The starting design is a 94-residue, three-helix minibinder against a Bacteroidaceae lipoprotein of the rSAM/lipoprotein system.

Target: MKQSSKWLRAFNVFLSSILALLGYTSCGESSVEYGTPYAKYEIKGKVTDKENKNAVSGARVIVKALNRDLRPLSSYFTDTVYTDKEGNYIYQNEDAMSENYQVVCEDPSNTYQSDSTRIKMEPEGGEGWYQGSDSRTVDFEEDKKKP

Starting design: SNEKFEKLLEKVLEVIDEMIKVVENENDPEKMAEHLYRVLEKSEEGNELIDDIAENVPLSDEQKEVLKFLAKPVATLTYISEKLLDEVEEEIAN

In silico complex, binder last:
């Protein structure tokens, strides 16, 4: 692997930072301009009744950040938002570095079936360690549960 | 209790050891990939331990802050390691 790789450099800087926290100071690359990647992620959408198109208020939308094998990161990166009176929700994240998300829609009133989908987010428009931003629309059209 | 936190510390040290091996093998893409896969595997095990402790251990406020403090660096490491692994795997395929 060539030393020009920015990901190898980020890896080395990250390791050096950990070693410094442990009181271990031997890294040769101390340096200079340090960066770790970050990005701005947004997922928004609307939850509606599939038949009549009316908004579903109070639906629970659970967003789970996933690794590239589609397994969840720590539960500290699972978040829950609720739809408003117009059925809209929004999720925003700058803390978890993840391109894969699972979005789960549940209905606490137990009127509608649960649904989920997976998305990949690809931040663009960044410079340097700022990878950019991505905003995705994820709508749910929900079927009522059968008697 | 201290037993689960001791296991978490051991896992953190295992992750660091594999990271050092990635750097030590920077000129051998196949060995880099091997150790990067191990970094990712052990980081996932660390996440599982963090979640287990958070759910099943009565925690002081200080202990809760330690777990929160660890989760973000693990996510950052996972992202960097995945991007580096992508580059290394492309180099091997050439």

Binder helices 1 and 3 cover the target's hydrophobic N-terminal helix around W7, F11 and F14. Helices 2 and 3 flank the target's S74–F77 loop, and acidic binder residues pair with target R68 and R71. All structures here are computer models, and all binding outcomes are predicted from them rather than measured. The baseline is the best design so far.

## Candidate 1

The mutations are N47->F + K72->R + I80->L. N47 touches target S74, K72 pairs with target D95, and I80 lies against target A10, F11, F14 and P37. The combination appears to improve predicted binding greatly and becomes the baseline. F47 adds target L73 and F77, R72 keeps the salt bridge, and L80 trades target P37 for W7. More hydrophobic burial probably helps, though no mutation is isolated.

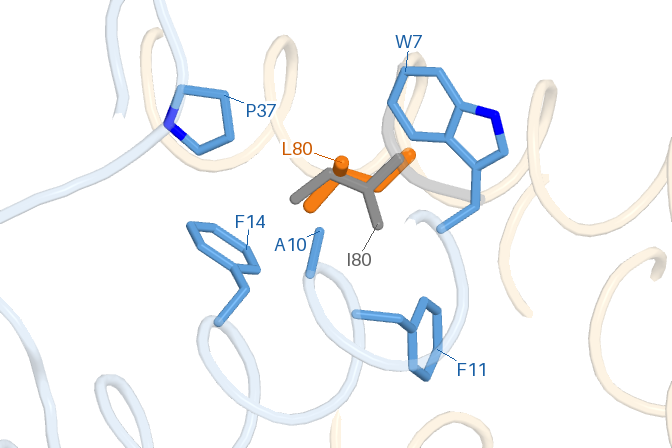
I80->L with target W7, A10, F11, F14 and P37 (old side chain gray, new orange, target blue). Throughout, dashed lines are the polar contacts of just the one model drawn; only those that persist from model to model count as bonds in the text.

## Candidate 2

E26->I + S81->V replaces residues that graze target L8 and F11, respectively. This binder is predicted to underperform the baseline badly. I26 meets target W7, but V81 finds no steady partner and helix 1 loses contact with target N12, L15 and I18, a likely cause.

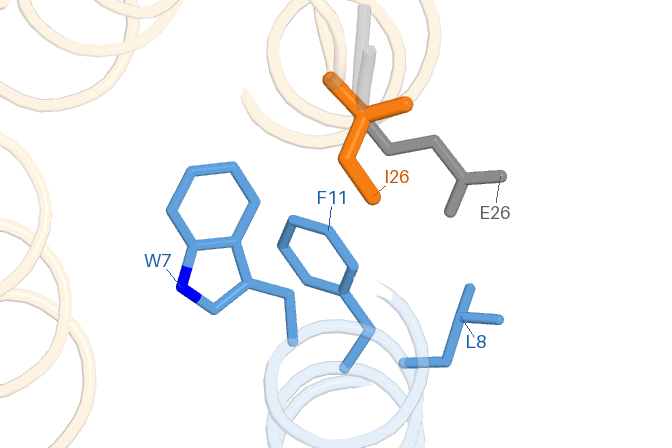
E26->I beside target W7, L8 and F11.

## Candidate 3

In L49->V + K68->P, L49 has no lasting target contact and K68 rests on target Y76. Modeled recognition of the target is poorer. P68 still touches that tyrosine, but binder D51 loses packing against target S75. Proline may distort helix 3.

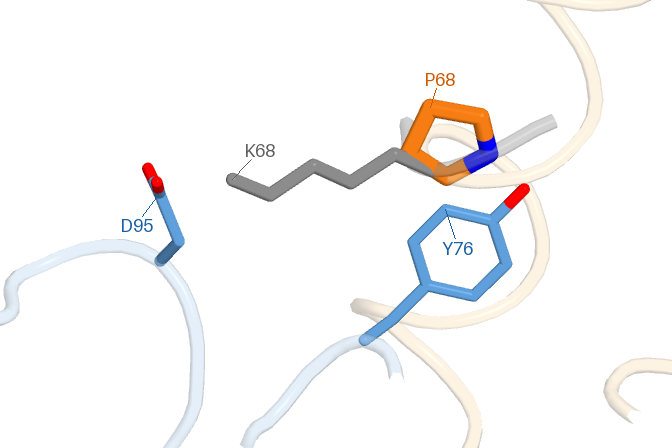
K68->P with target Y76 and D95.

## Candidate 4

M32->S + N94->H changes a methionine brushing target L8 and a terminal residue off the interface. The prediction is probably no real difference in affinity, so the baseline stays. S32 only skims target M1 and H94 remains free, suggesting peripheral positions.

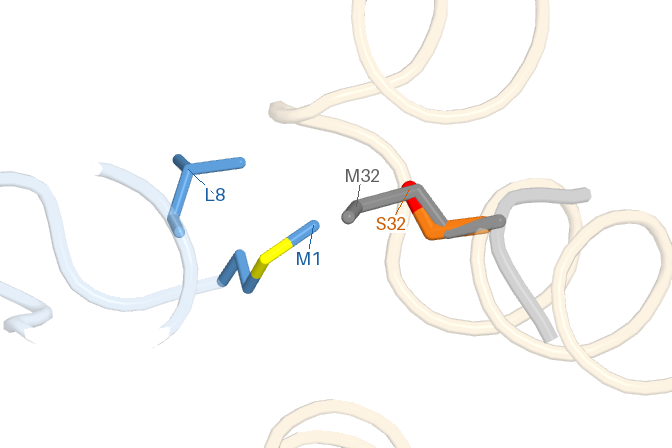
M32->S near target M1 and L8.

## Candidate 5

A54->K replaces an alanine lying against target Y76. It appears to have no effect on predicted binding and is not kept. K54 retains that contact and hydrogen-bonds to target S75, perhaps too near solvent to add much.

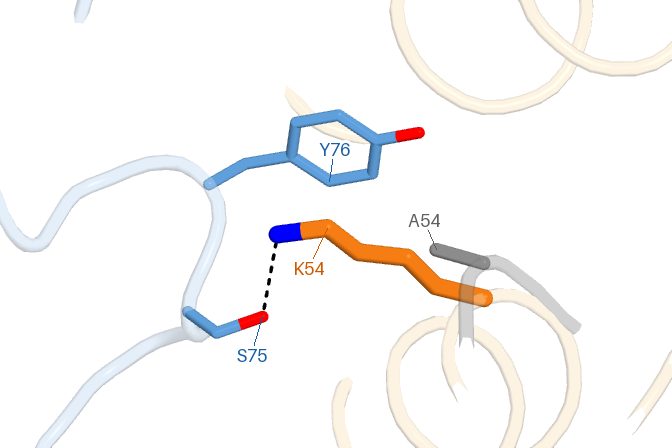
A54->K with target S75 and Y76.

## Candidate 6

P73->L changes a helix 3 proline that scarcely reaches target F14. This binder is predicted to outbind the baseline and replaces it. Binder L73 contacts target I18, and binder R72 gains target F77. Leucine plausibly suits both its own helix and the greasy surface opposite.

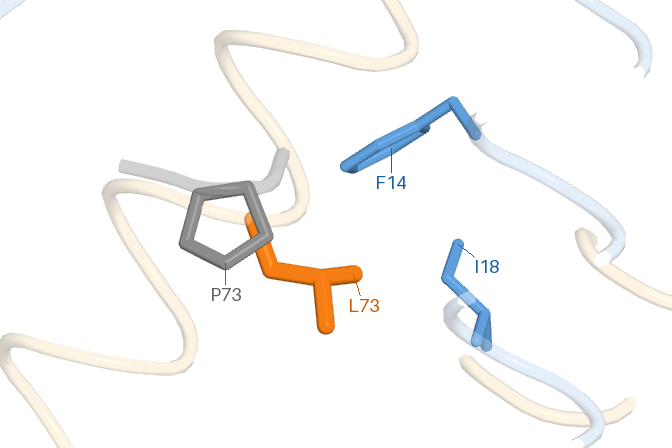
P73->L with target F14 and I18.

## Candidate 7

In D51->G + L67->E + K83->V, D51 hydrogen-bonds to target S74 and S75, L67 touches target Y76, and K83 contacts target W7 and pairs with E99. Modeled recognition is far poorer. The hydrogen bonds and salt bridge vanish, and E67 puts charge against an aromatic ring. Each could contribute.

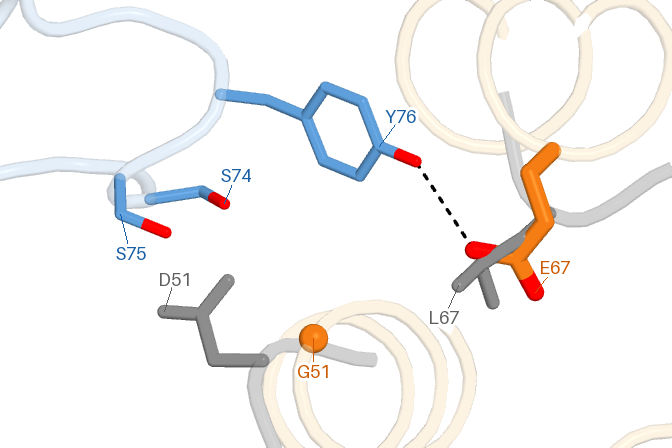
D51->G + L67->E with target S74, S75 and Y76.

## Candidate 8

In A71->F + K83->V + E87->Y, A71 sits against target Y76 and F77, K83 meets target W7 and E99, and E87 hydrogen-bonds to target S5. A large loss in affinity is expected. The model cannot place this binder reliably, so contacts offer no explanation.

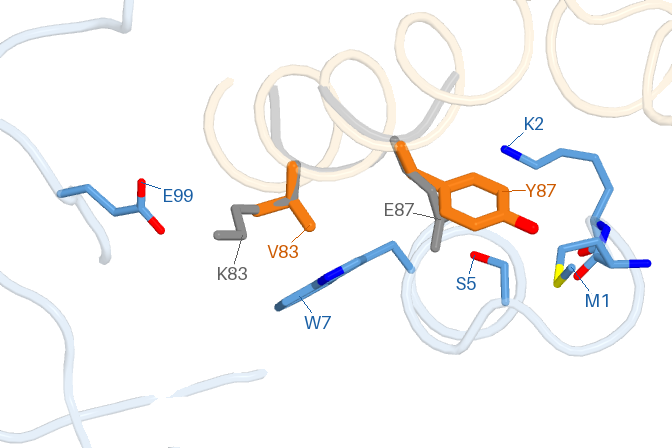
E87->Y + K83->V, laid onto the baseline's pose, with target M1, K2, S5, W7 and E99.

## Candidate 9

The mutations are M19->I + E26->W + S81->L. M19 lies on target F11 and L15, E26 grazes target K2, Q3 and L8, and S81 skims target F11. The set appears to impair predicted binding severely. The binder shifts, with I19 on target F14 and W26 on target W7. Helix 1 loses packing against target F11 and L15, probably the main cost.

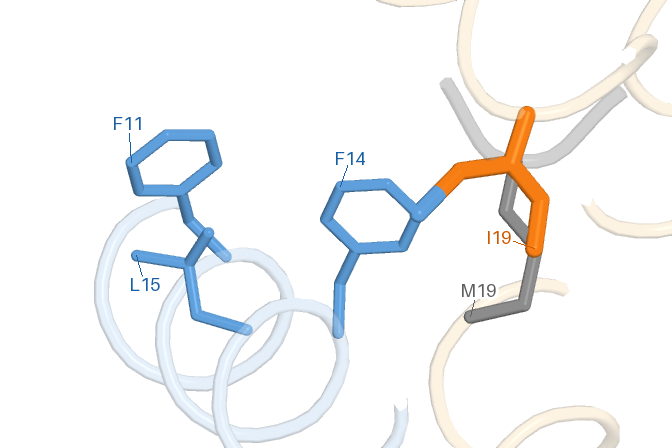
M19->I with target F11, F14 and L15.

## Candidate 10

D51->N + A71->L + L84->M alters the contacts with target S74/S75, Y76/F77 and W7/L8/F11, respectively. This binder is predicted to fall far below the baseline. L71 and M84 keep their partners, but N51 bonds only to target S74, and binder I50 and L67 leave target Y76. Bulk at 71 may push the loop away.

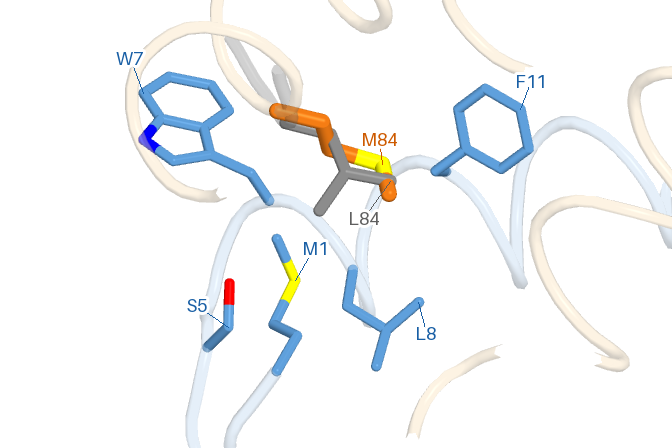
L84->M with target M1, S5, W7, L8 and F11.

## Candidate 11

In A71->M + E91->Q, A71 touches target Y76 and F77, and E91 touches target K2. Computed recognition is much poorer. Q91 merely brushes target M1. M71 keeps both rings, but binder I50 and L67 again lose target Y76, supporting the idea of crowding.

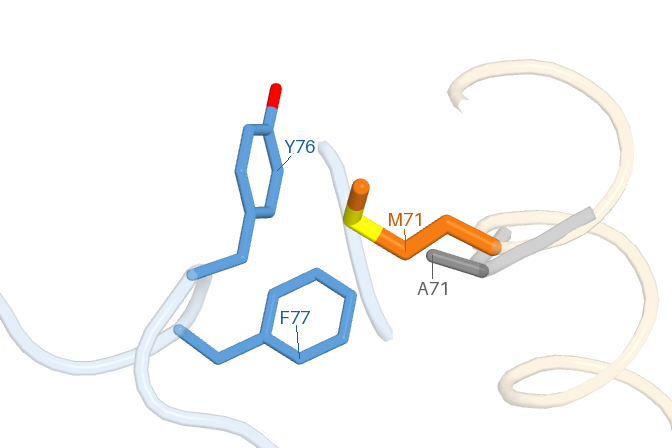
A71->M against target Y76 and F77.

## Candidate 12

K68->E + R72->K + Y79->F changes residues touching target Y76, F77/D95 and W7/M97, respectively. Predicted affinity is about the same, and the baseline stays. Most packing survives, though K72 lacks the salt bridge to target D95. That bridge and the Y79 hydroxyl seem dispensable here.

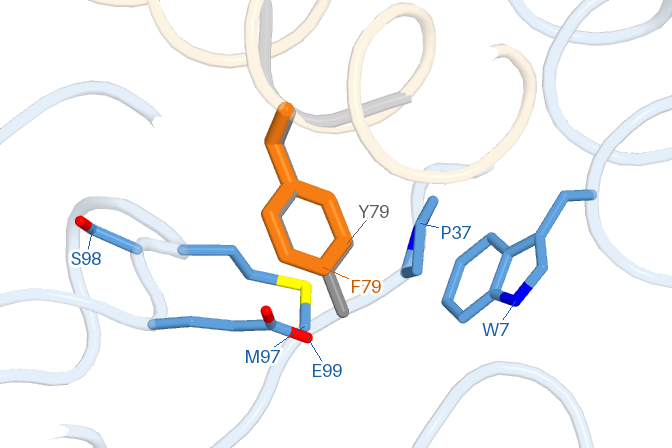
Y79->F with target W7, P37, M97, S98 and E99.

## Candidate 13

In E26->M + D51->Q + K68->F, E26 grazes the target's N-terminal segment, D51 bonds to target S74 and S75, and K68 touches target Y76. The set appears to weaken predicted binding sharply. M26 gains a backbone hydrogen bond with target M1 and F68 keeps its partner, but Q51 hardly reaches the serines, a loss that probably dominates.

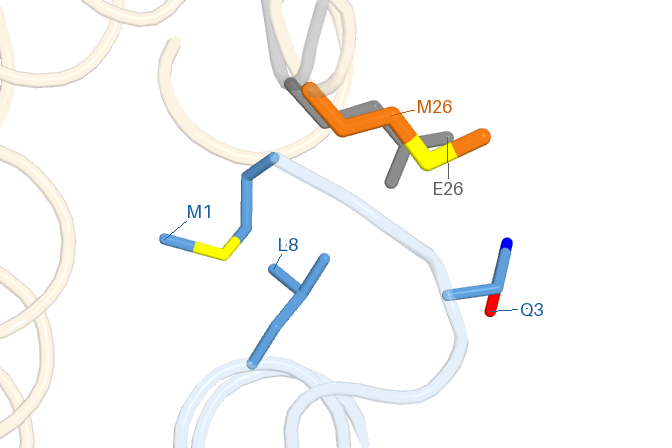
E26->M with target M1, Q3 and L8.

## Candidate 14

The mutations are E44->D + L67->M + L80->V. E44 bonds to target N67 and R71, L67 touches target Y76, and L80 contacts target P37 and the N-terminal helix. This binder is predicted to underperform the baseline. M67 keeps its contact, but D44 loses both bonds and nears the like-charged target D69, while V80 misses target F14. Both may be too short.

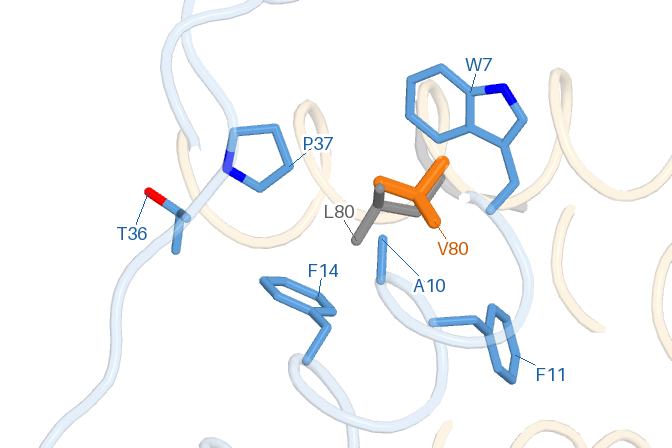
L80->V with target W7, A10, F11, F14, T36 and P37.

## Candidate 15

In A75->K + L80->Y, A75 touches target F77, and L80 touches target W7, A10, F11, F14 and P37. Modeled recognition is better, and this becomes the baseline. K75 runs along target L73, F77 and A96, pairs with target D95 and hydrogen-bonds to the A96 backbone. Y80 keeps every partner except F11. The contacts suggest lysine matters more, but neither mutation is tested alone.

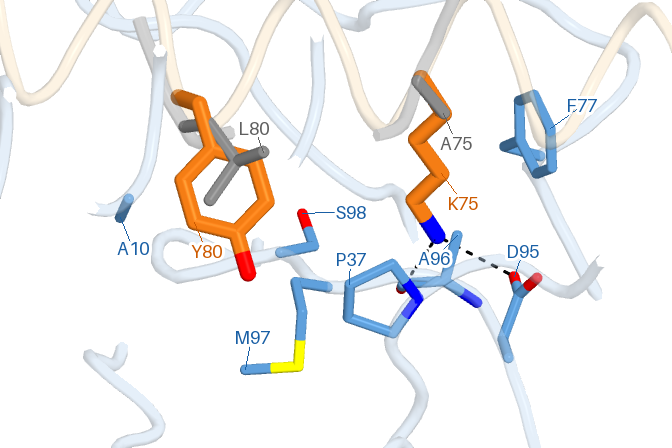
L80->Y + A75->K with target A10, P37, F77, D95, A96, M97 and S98.

## Candidate 16

In T76->W + E87->H, T76 rests on target F14 and T36, while E87 touches target M1 and W7 and bonds to S5. The prediction is a loss in affinity. W76 reaches target P37, A96, M97 and Q131, but H87 retains only target S5, and binder M32, R72 and Y79 shed contacts. The indole may displace its neighbors.

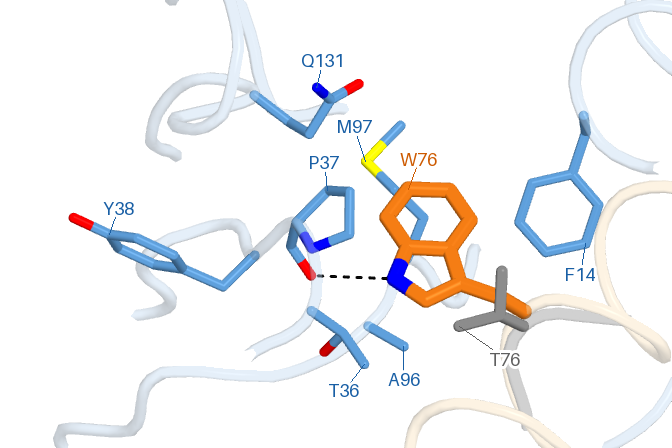
T76->W with target F14, T36, P37, Y38, A96, M97 and Q131.

## Candidate 17

T76->F + Y79->M replaces residues against target F14/T36 and W7/M97/S98, respectively. The pair appears to impair predicted binding greatly. F76 adds target F11 and P37, but M79 loses target W7 and M97, and binder V22 and L36 leave target F11. Crowding or the missing ring at 79 could be responsible.

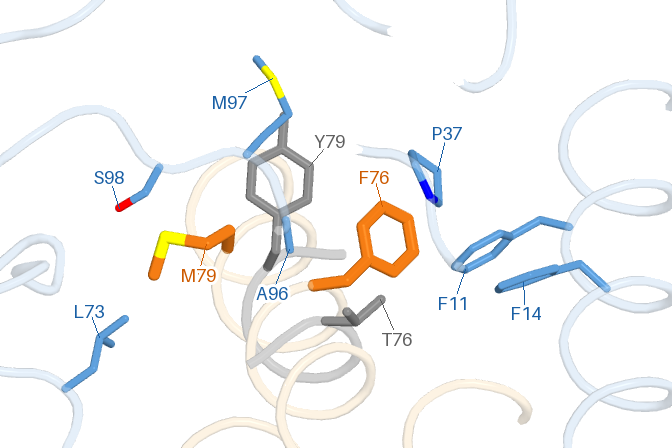
T76->F + Y79->M with target F11, F14, P37, L73, A96, M97 and S98.

## Candidate 18

K75->W replaces the lysine contacting target L73, F77, D95 and A96. This binder is predicted to trail the baseline. W75 adds target A65, L66 and a bond to the M97 backbone, but gives up lysine's polar bonds, and binder D51 and E55 each lose a hydrogen bond to the loop. Extra packing apparently cannot compensate.

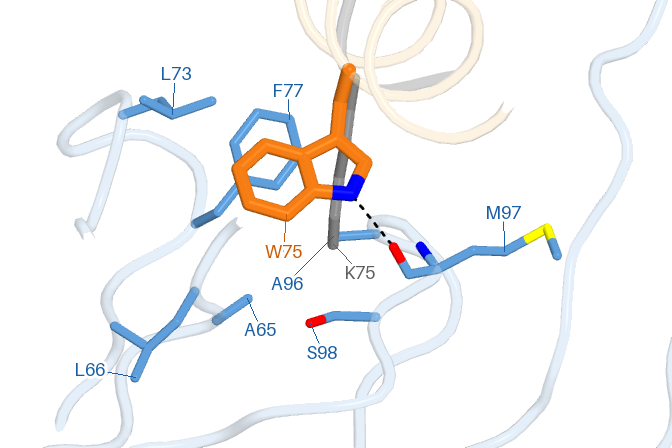
K75->W with target A65, L66, L73, F77, A96, M97 and S98.

## Final design

The best design is candidate 15, carrying N47->F + K72->R + P73->L + A75->K + I80->Y. It is predicted to bind far better than the start, with a confidently modeled interface.

Sequence: SNEKFEKLLEKVLEVIDEMIKVVENENDPEKMAEHLYRVLEKSEEGFELIDDIAENVPLSDEQKEVLKFLARLVKTLTYYSEKLLDEVEEEIAN

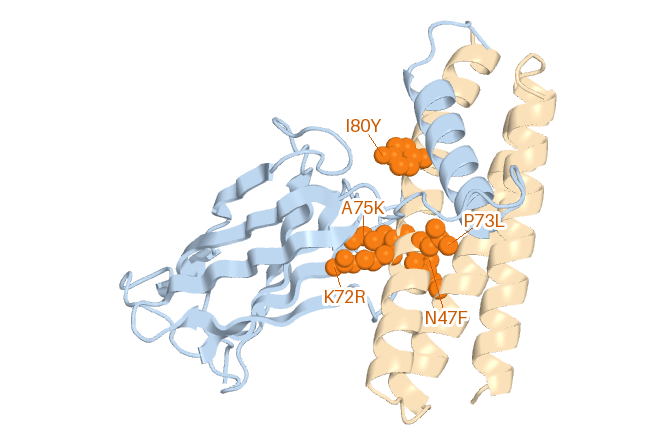
The final complex, with the target pale blue, the binder pale orange and side chains that differ from the start as orange spheres.

## What the target wants

Against the target's N-terminal helix, the predictions favor hydrophobic cover from the binder: leucine at 73, an aromatic at 79, leucine or tyrosine at 80, and undisturbed packing by M19, I20, V22 and V23. Against the target's loops, they favor binder F47 for packing, D51 for hydrogen bonds, a small A71, E44 for its salt bridge, and K75, which combines packing with charge pairing.

They disfavor replacing binder D51, enlarging 71 or 76, proline within helix 3, and hydrophobic replacements at 26 and 81, although most of this evidence comes from combined mutations. Added contacts tend not to help when they cost existing ones.